User: The target is the Clp protease adaptor ClpS from Cytophagia: MRLSYKEQESVDVLEEVVEEDLCDLVVFNDDVNTFEHVINILMKVCKHSAEQAEQCTLLIHYKGKCTVKHGSFTELRPMCESILDAGITATVM
The starting nanobody, numbered sequentially along its chain, is: QVQLQESGGGLVQAGGSLTLSCAVSGLRLGYATVGWFRQAPGKEREFVAAINAILEKTYYTDSVKGRFTISRDNAKNTVFLQMNSLKPEDTAVYYCAAGKMRLRDNVEDVSDYDYWGQGTQVTVSS

Predicted complex (target, then binder):
């Protein structure tokens, strides 16, 4: 059952991804940071294009927060730490 | 290194019009808020109008709504204040101000602006 083994490997990989916490990296509004700073940090840390970073920063401004990245906790944690180090309020949830 | 240079002030009769210009160097207007404030003798500096490029939004104090229009020309890195239907109470020194746009802005607050021009006199005679 060669196809079965390949399907099981794909299922195992998918189960491994599903078993890892699928999280959101969320950035929040504040009264100290500039649009330019937040945009630059999102591009640097989250690898956003300028357009993506501007859109997220607009959402942070108008809605108070924006999910800037989806992924596992292990992937998002160092990104969140970098954003916090830049003086921007962020969490993984 | 950011410099703001106002021009276009002068003497005008009531009901007349003037266009003020603010040439900005050392700061990209695309991520800036540019505002106009005015100060009459013996009074505090007061907010007149502001423009924010990334929000594509303009702001006006109530006493100038419908009479003043703020606009920008990104190619010239210049902000304009078109002042129509001028009144003697509009007499003041007009200051251009600029600041980096904040996530939570208060465009009417002088503390939101890091850079200021030297001012241009507008005098409206009766």
């Amino acid at each position: 059952m060669r196809l079965s083994y390949k399907e099981q490997e794909s299922v195992d990989v998918l189960e491994e991804v599903v078993e890892e916490d699928l999280c959101d990296l969320v950035v929040f509004n504040d009264d100290v940071n500039t649009f330019e700073h937040v945009i630059n940090i999102l591009m640097k840390v989250c690898k956003h294009s300028a357009e993506q970073a501007e859109q997220c920063t607009l959402l942070i401004h108008y809605k108070g927060k924006c999910t800037v990245k989806h992924g596992s906790f292990t992937e998002l944690r160092p990104m969140c730490e970098s954003i916090l180090d830049a003086g921007i309020t962020a969490t993984v949830m | 290194q950011v410099q703001l240079q106002e021009s276009g002030g002068g003497l005008v009769q009531a009901g007349g019009s003037l266009t003020l210009s603010c040439a900005v160097s050392g700061l990209r207007l695309g991520y800036a808020t540019v505002g106009w404030f005015r100060q009459a003798p013996g009074k505090e500096r007061e907010f007149v109008a502001a423009i924010n490029a990334i929000l594509e939004k303009t702001y006006y104090t109530d006493s100038v709504k419908g009479r003043f229009t703020i606009s920008r020309d990104n190619a010239k890195n210049t902000v304009f204040l078109q002042m129509n239907s001028l009144k003697p109470e509009d007499t003041a020194v007009y200051y251009c101000a600029a600041g980096k746009m904040r996530l939570r802005d208060n465009v009417e607050d002088v503390s939101d602006y890091d850079y200021w021009g030297q001012g241009t006199q507008v005098t409206v005679s009766s």

Reply: All structures and binding effects here come from computation rather than measurement.

User: The first step is R102K in the binder's CDR3, where the arginine only grazes target N33, T34 and F35. Would it disrupt binding?

Reply: No, predicted binding looks undisturbed. Lysine brushes the same residues plus target D31, and binder R104 gains contact with target N29. One long, positive side chain seems to substitute for another. The starting design remains the parent, the best so far, on which each change is made.

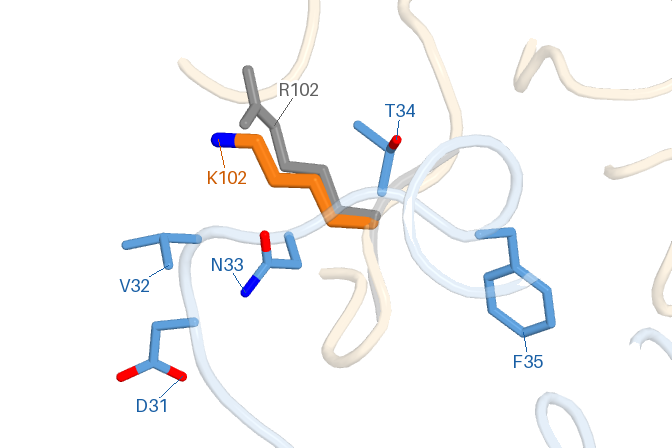
R102K near target D31 and N33 to F35, with the old side chain gray, the new one orange and target residues blue. Here and below, any dashes link polar atoms that lie close in one sampled model; some don't hold up in repeat predictions, and the text doesn't count them.

User: Binder L103 sits against target N29, N33, F35 and V38, and its backbone hydrogen-bonds to N33 and H61. How does L103K fare against the parent?

Reply: It is predicted to fare far worse, with no reliable placement on the target. Leucine appears to fill a partly hydrophobic pocket, where burying a charge would be costly.

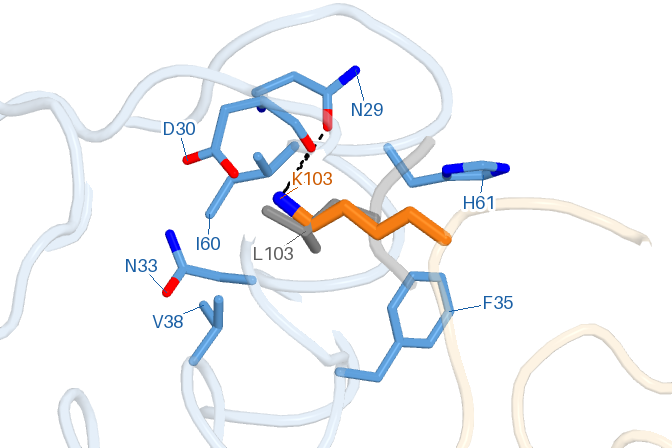
L103K among target N29, N33, F35, V38 and H61.

User: Binder M101 rests against target F35, and their backbones share a hydrogen bond. Would M101Y leave it binding any differently?

Reply: Yes, much more weakly in the prediction, which finds no dependable binding mode. A rigid ring may not fit where flexible methionine does.

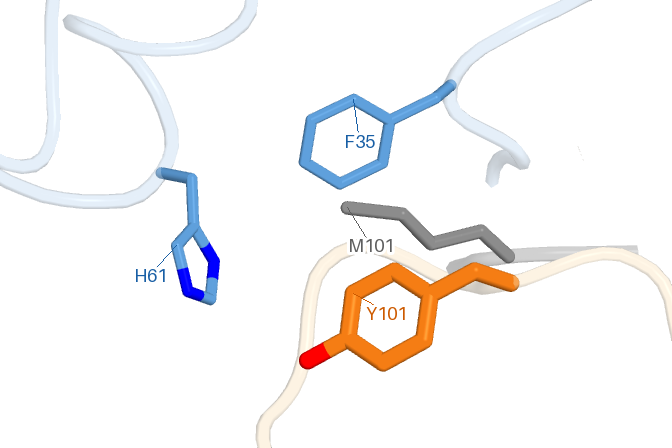
M101Y beside target F35 and H61.

User: Binder R104 lies against target D30 and D31. Would R104F disrupt binding?

Reply: Yes, modelled binding weakens. Phenylalanine touches D31 and makes a backbone hydrogen bond with D30, but this acidic loop probably prefers a positive side chain.

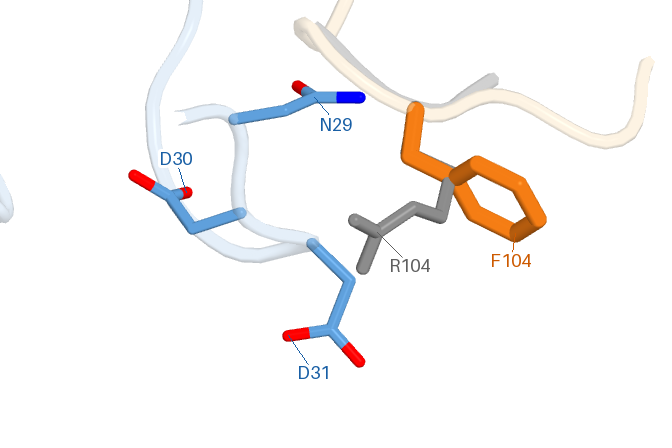
R104F next to target N29, D30 and D31.

User: In CDR2, binder L55 contacts target H61 and Y62. How does L55W compare with the parent?

Reply: It is expected to fare worse. Tryptophan only skims Y62, and new contacts elsewhere, from binder Y31 to target E54 and binder D105 to target H61, do not compensate. The larger ring may be unable to settle against this helix.

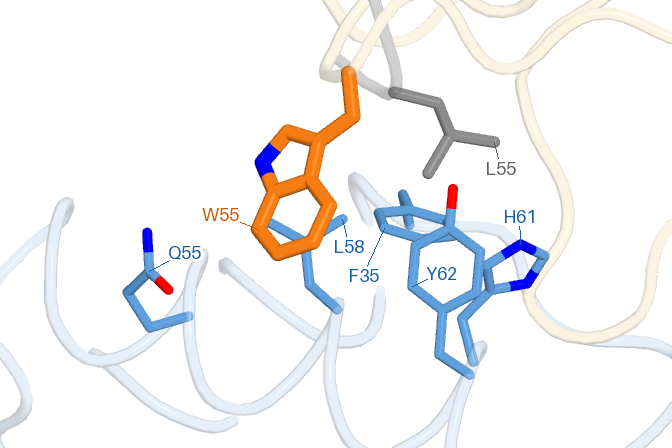
L55W near target L58, H61 and Y62.

User: Would R102W, replacing the binder arginine that grazes target N33, T34 and F35, make any difference?

Reply: Yes, predicted binding is far weaker, and the binder has no trustworthy placement. Since lysine is tolerated, the position may need a slender or positive side chain despite its light contacts.

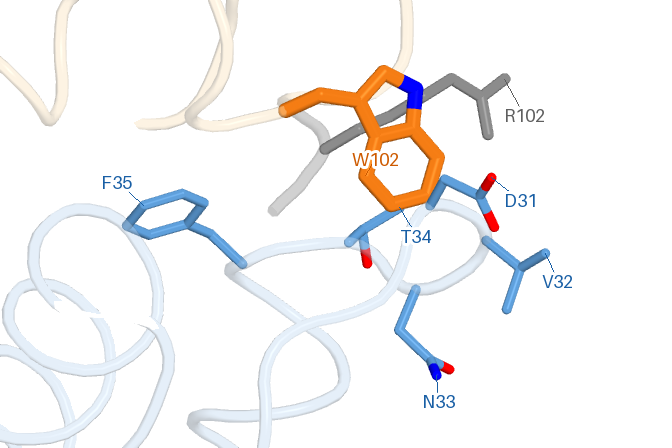
R102W laid onto the parent's pose, beside target D31 to F35.

User: In CDR1, binder G30 has no lasting contact with the target. Would G30R disrupt binding?

Reply: No, it enhances predicted binding. Arginine forms a salt bridge with target E54, and neighboring binder Y31 now leans against that glutamate too. Pairing with an available negative charge likely explains the gain. This variant becomes the parent.

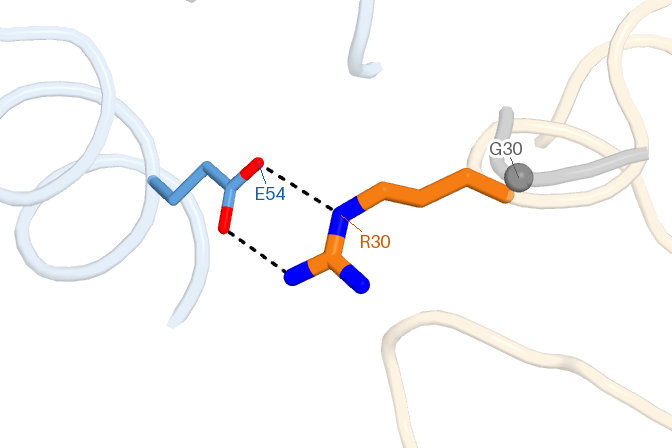
G30R with target E54.

User: Binder I54, in CDR2, touches target F35 and E54. How does I54K fare?

Reply: It fares worse in the model. Lysine makes a salt bridge with target E54 but gives up F35. With binder R30 already pairing with that glutamate, extra charge probably cannot repay the lost hydrophobic contact.

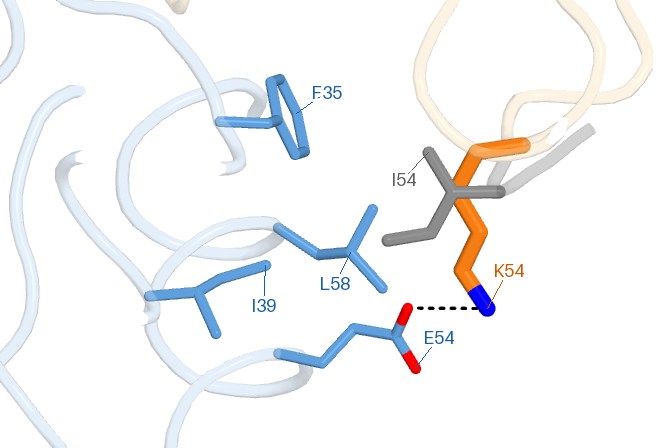
I54K among target F35, I39, E54 and L58.

User: Binder Y31 lies against target E36, I39 and E54, and hydrogen-bonds to E54. Would Y31I alter binding?

Reply: Yes, it is computed to bind much more weakly. Isoleucine retains only E36. It seems to lack both the reach of the ring and the hydroxyl needed to span this patch.

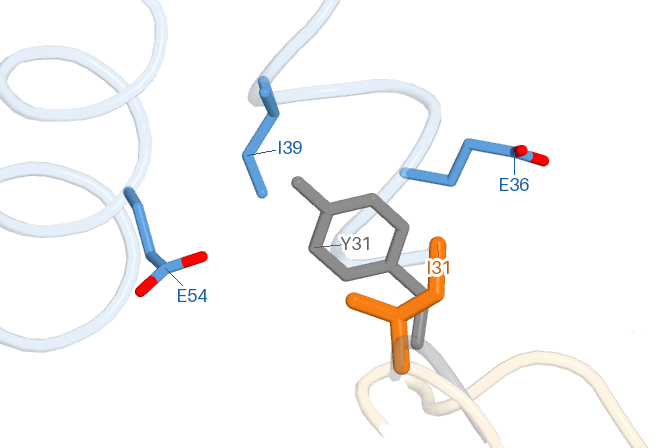
Y31I facing target E36, I39 and E54.

User: Binder R28, in CDR1, makes no consistent target contact, while R102 grazes target N33, T34 and F35. Would R28Y/R102K disrupt binding?

Reply: No, predicted binding improves, and both changes enter the parent. Y28 also stays clear of the target and K102 brushes the same residues, so the contacts do not explain the gain. R102K alone is about neutral in the starting design, which hints at R28Y, but that change is never tested alone.

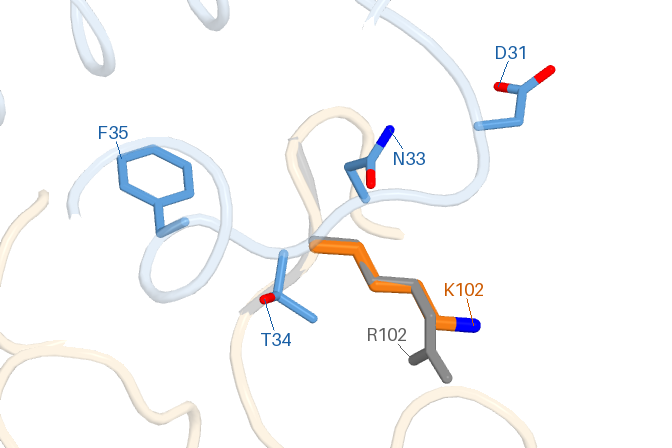
R102K beside target D31, N33, T34 and F35.

User: Binder R30 has its salt bridge to target E54, and M101 has side-chain and backbone contact with target F35. How does R30H/M101H compare?

Reply: The prediction is far worse. H101 keeps the F35 contacts, but H30 offers only a hydrogen bond to target E54, and binder Y31 loses hold of that glutamate. Weaker pairing there could contribute, as could a polar ring at 101; the effects cannot be separated.

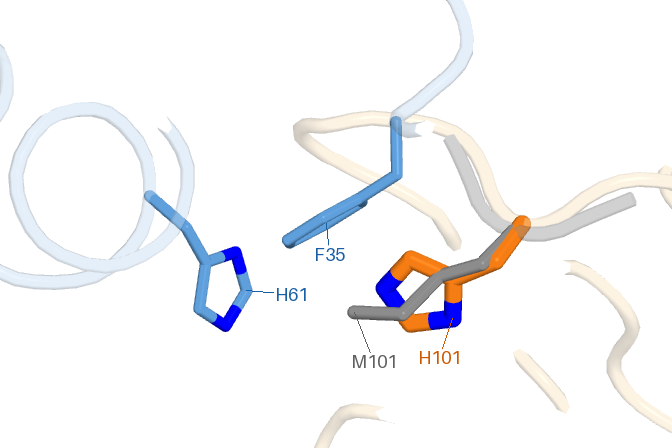
M101H beside target F35 and H61.

User: Binder Y31 spans target E36, I39 and E54, while R104 lies along target N29 to D31, with a salt bridge to D31. Would Y31G/R104I shift binding?

Reply: Yes, it is expected to bind far more weakly, and no convincing complex emerges. Losing either the ring or the charge could hurt, as the single changes at both positions suggest.

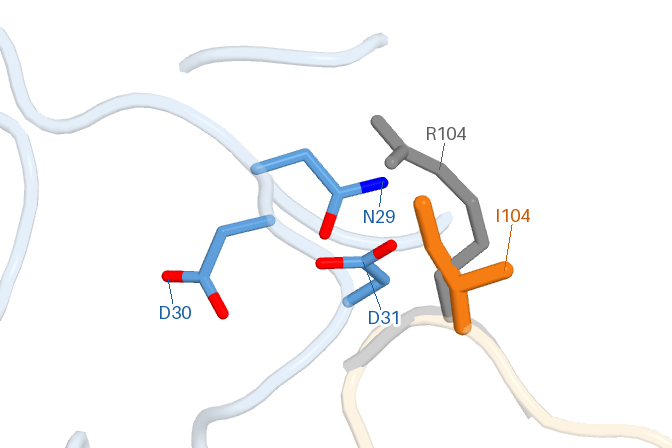
R104I next to target N29, D30 and D31.

User: Would R30M, replacing the binder arginine paired with target E54, disrupt binding?

Reply: Yes, predicted binding drops. Methionine is also long and flexible, yet finds no stable target contact. That suggests arginine's charged tip matters more than length alone.

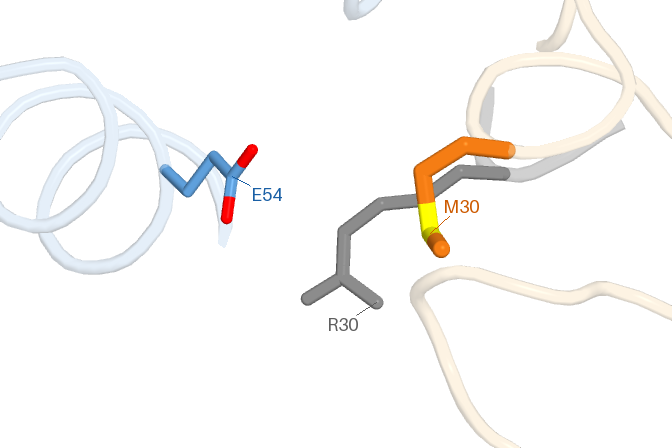
R30M with target E54.

User: Binder N52, in CDR2, has no persistent contact with the target. How does N52E fare?

Reply: It is predicted to fare better and becomes the parent. Glutamate hydrogen-bonds to target H61 and Y62 and rests against Y62, probably because it reaches farther than asparagine. The interface also shifts: binder Y31, I54 and M101 gain contact with target F35, L58 and H61, respectively. Meanwhile, binder K100 loses its salt bridge to target E36, and binder L103 leaves F35.

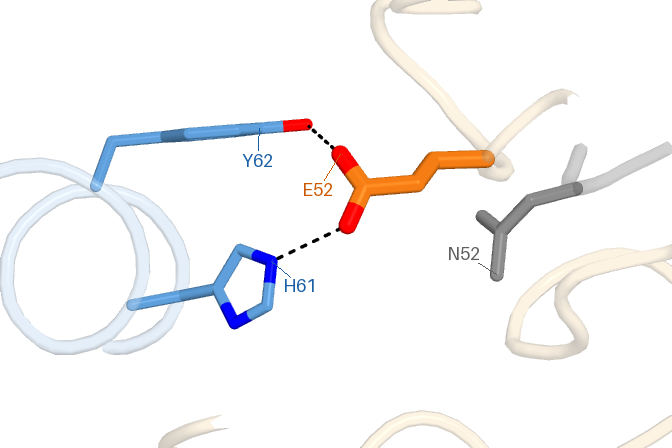
N52E beside target H61 and Y62.

User: In CDR3, binder K100 now only brushes target T34. Would K100R make it bind any differently?

Reply: Yes, more weakly according to the model. Arginine restores the salt bridge to target E36, but binder D105 loses contact with target H61. Reaching E36 may pull the loop from a better position.

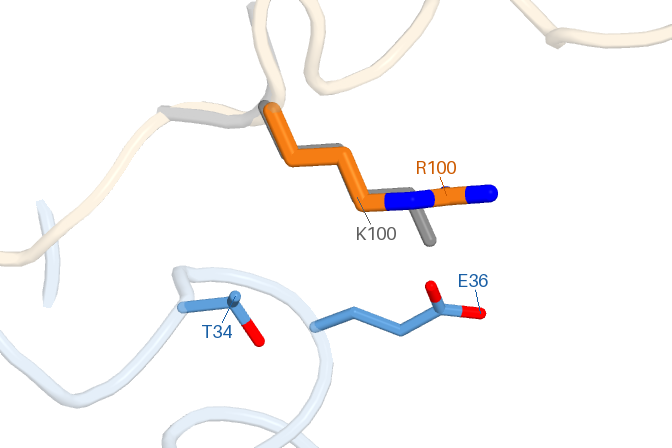
K100R near target T34 and E36.

User: Binder L103 now nestles among target N29, D30, N33, V38 and I60, with backbone hydrogen bonds to N33 and H61. Would L103Q disrupt binding?

Reply: Yes, severely in the prediction. Glutamine keeps those backbone bonds and adds a bond to the H61 backbone, but lies against F35 and H61 instead of V38 and I60. Binder K100 regains target E36, while binder Y31 and E52 lose contacts. As with lysine, a polar tip seems a poor replacement for leucine in this pocket.

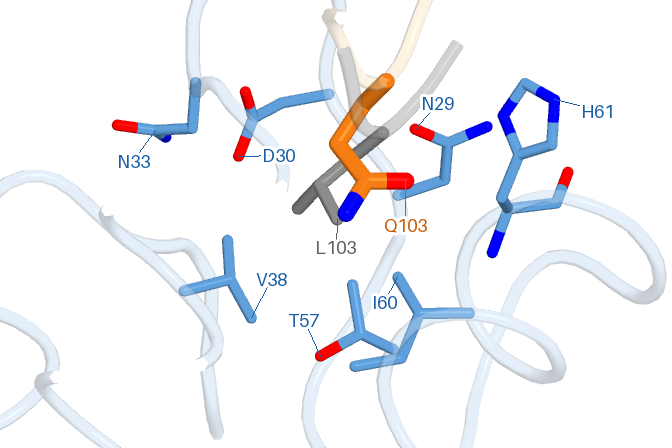
L103Q among target N29, N33, V38, I60 and H61.

User: Binder M101 touches target F35 and H61, and R104 hydrogen-bonds to target N29 and D30 and forms a salt bridge with D31. How does M101N/R104Q compare?

Reply: It is computed to fare far worse, with no credible docking arrangement. The pair removes a hydrophobic side chain and a positive charge together, so either loss could be responsible.

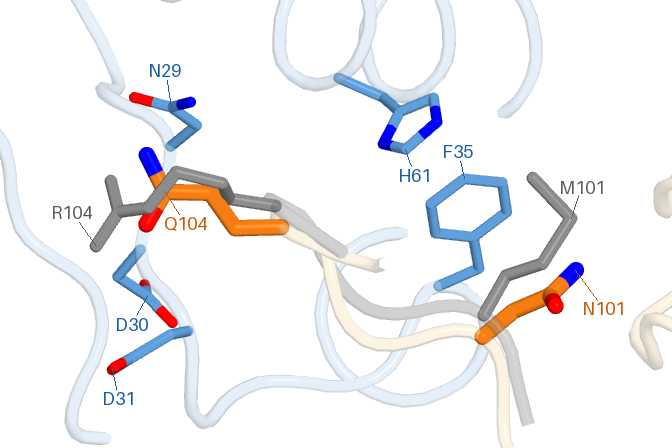
M101N/R104Q with target N29 to D31, F35 and H61.

User: Besides M101 against target F35 and H61, binder K102 now runs along target D31, V32 and N33, its backbone bonded to H61. Would M101L/K102L affect binding?

Reply: Yes, predicted binding is much weaker. L101 holds F35 but not H61, and L102 touches just T34. Binder L55 and K100 gain contacts, but E52 loses its hydrogen bonds to target H61 and Y62. Branched side chains may reseat the loop, though neither change can be singled out.

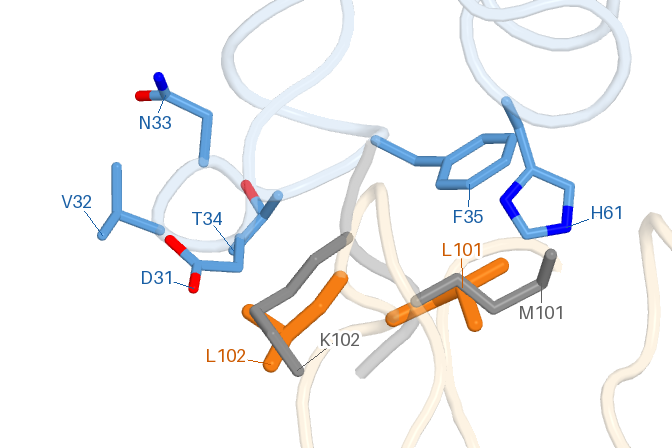
M101L/K102L beside target D31 to F35 and H61.

User: Binder D105, in CDR3, rests against target H61. Would D105Q disrupt binding?

Reply: Yes, modelled binding falls sharply. Glutamine has no lasting target contact, binder Y31 leaves target F35, and binder E52 and L55 no longer lie against target Y62. The short, acidic aspartate may suit the histidine or help shape CDR3.

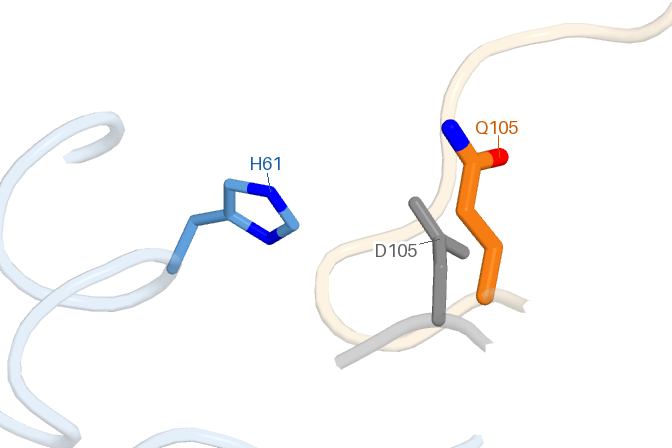
D105Q next to target H61.

User: Which design comes out best overall?

Reply: The one carrying R28Y/G30R/N52E/R102K, which has a confidently modelled interface and is predicted to bind far better than the start: QVQLQESGGGLVQAGGSLTLSCAVSGLYLRYATVGWFRQAPGKEREFVAAIEAILEKTYYTDSVKGRFTISRDNAKNTVFLQMNSLKPEDTAVYYCAAGKMKLRDNVEDVSDYDYWGQGTQVTVSS

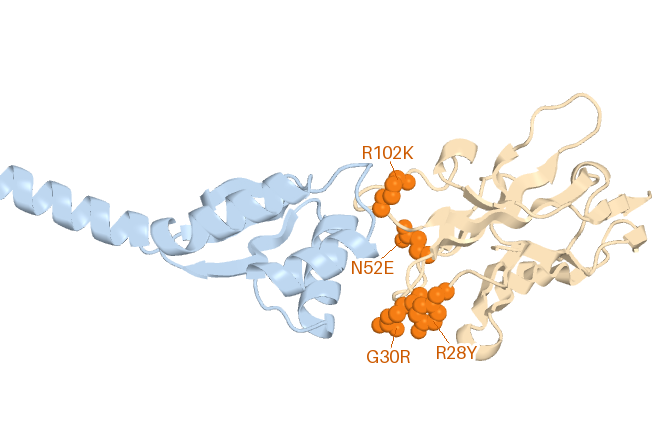
The whole final complex, with the target pale blue, the binder pale orange and side chains that differ from the start as orange spheres.

User: What does this target want from a binder?

Reply: The predictions favor a hydrophobic center with well-placed charges around it. In CDR3, they favor leucine at 103 against target V38 and I60, flexible methionine at 101 against target F35 and H61, and backbone hydrogen bonds from this stretch to target N33, F35 and H61. Slender, positive side chains at binder 102 and 104 suit the target's acidic loop around D30 and D31.

In CDR1, arginine at 30 and tyrosine at 31 engage target E54, with the ring also covering target F35 and I39. Tyrosine at 28 accompanies a gain, for unclear reasons. Along the target helix bearing L58, H61 and Y62, the preferred binder residues are glutamate at 52, aliphatic side chains at 54 and 55, and aspartate at 105.

The predictions argue against polar side chains at binder 103, bulky rings at 55, 101 and 102, a smaller residue at 31, and removing the charge at 30, 104 or 105. They also disfavor salt bridges gained at the expense of existing packing, as with I54K and K100R.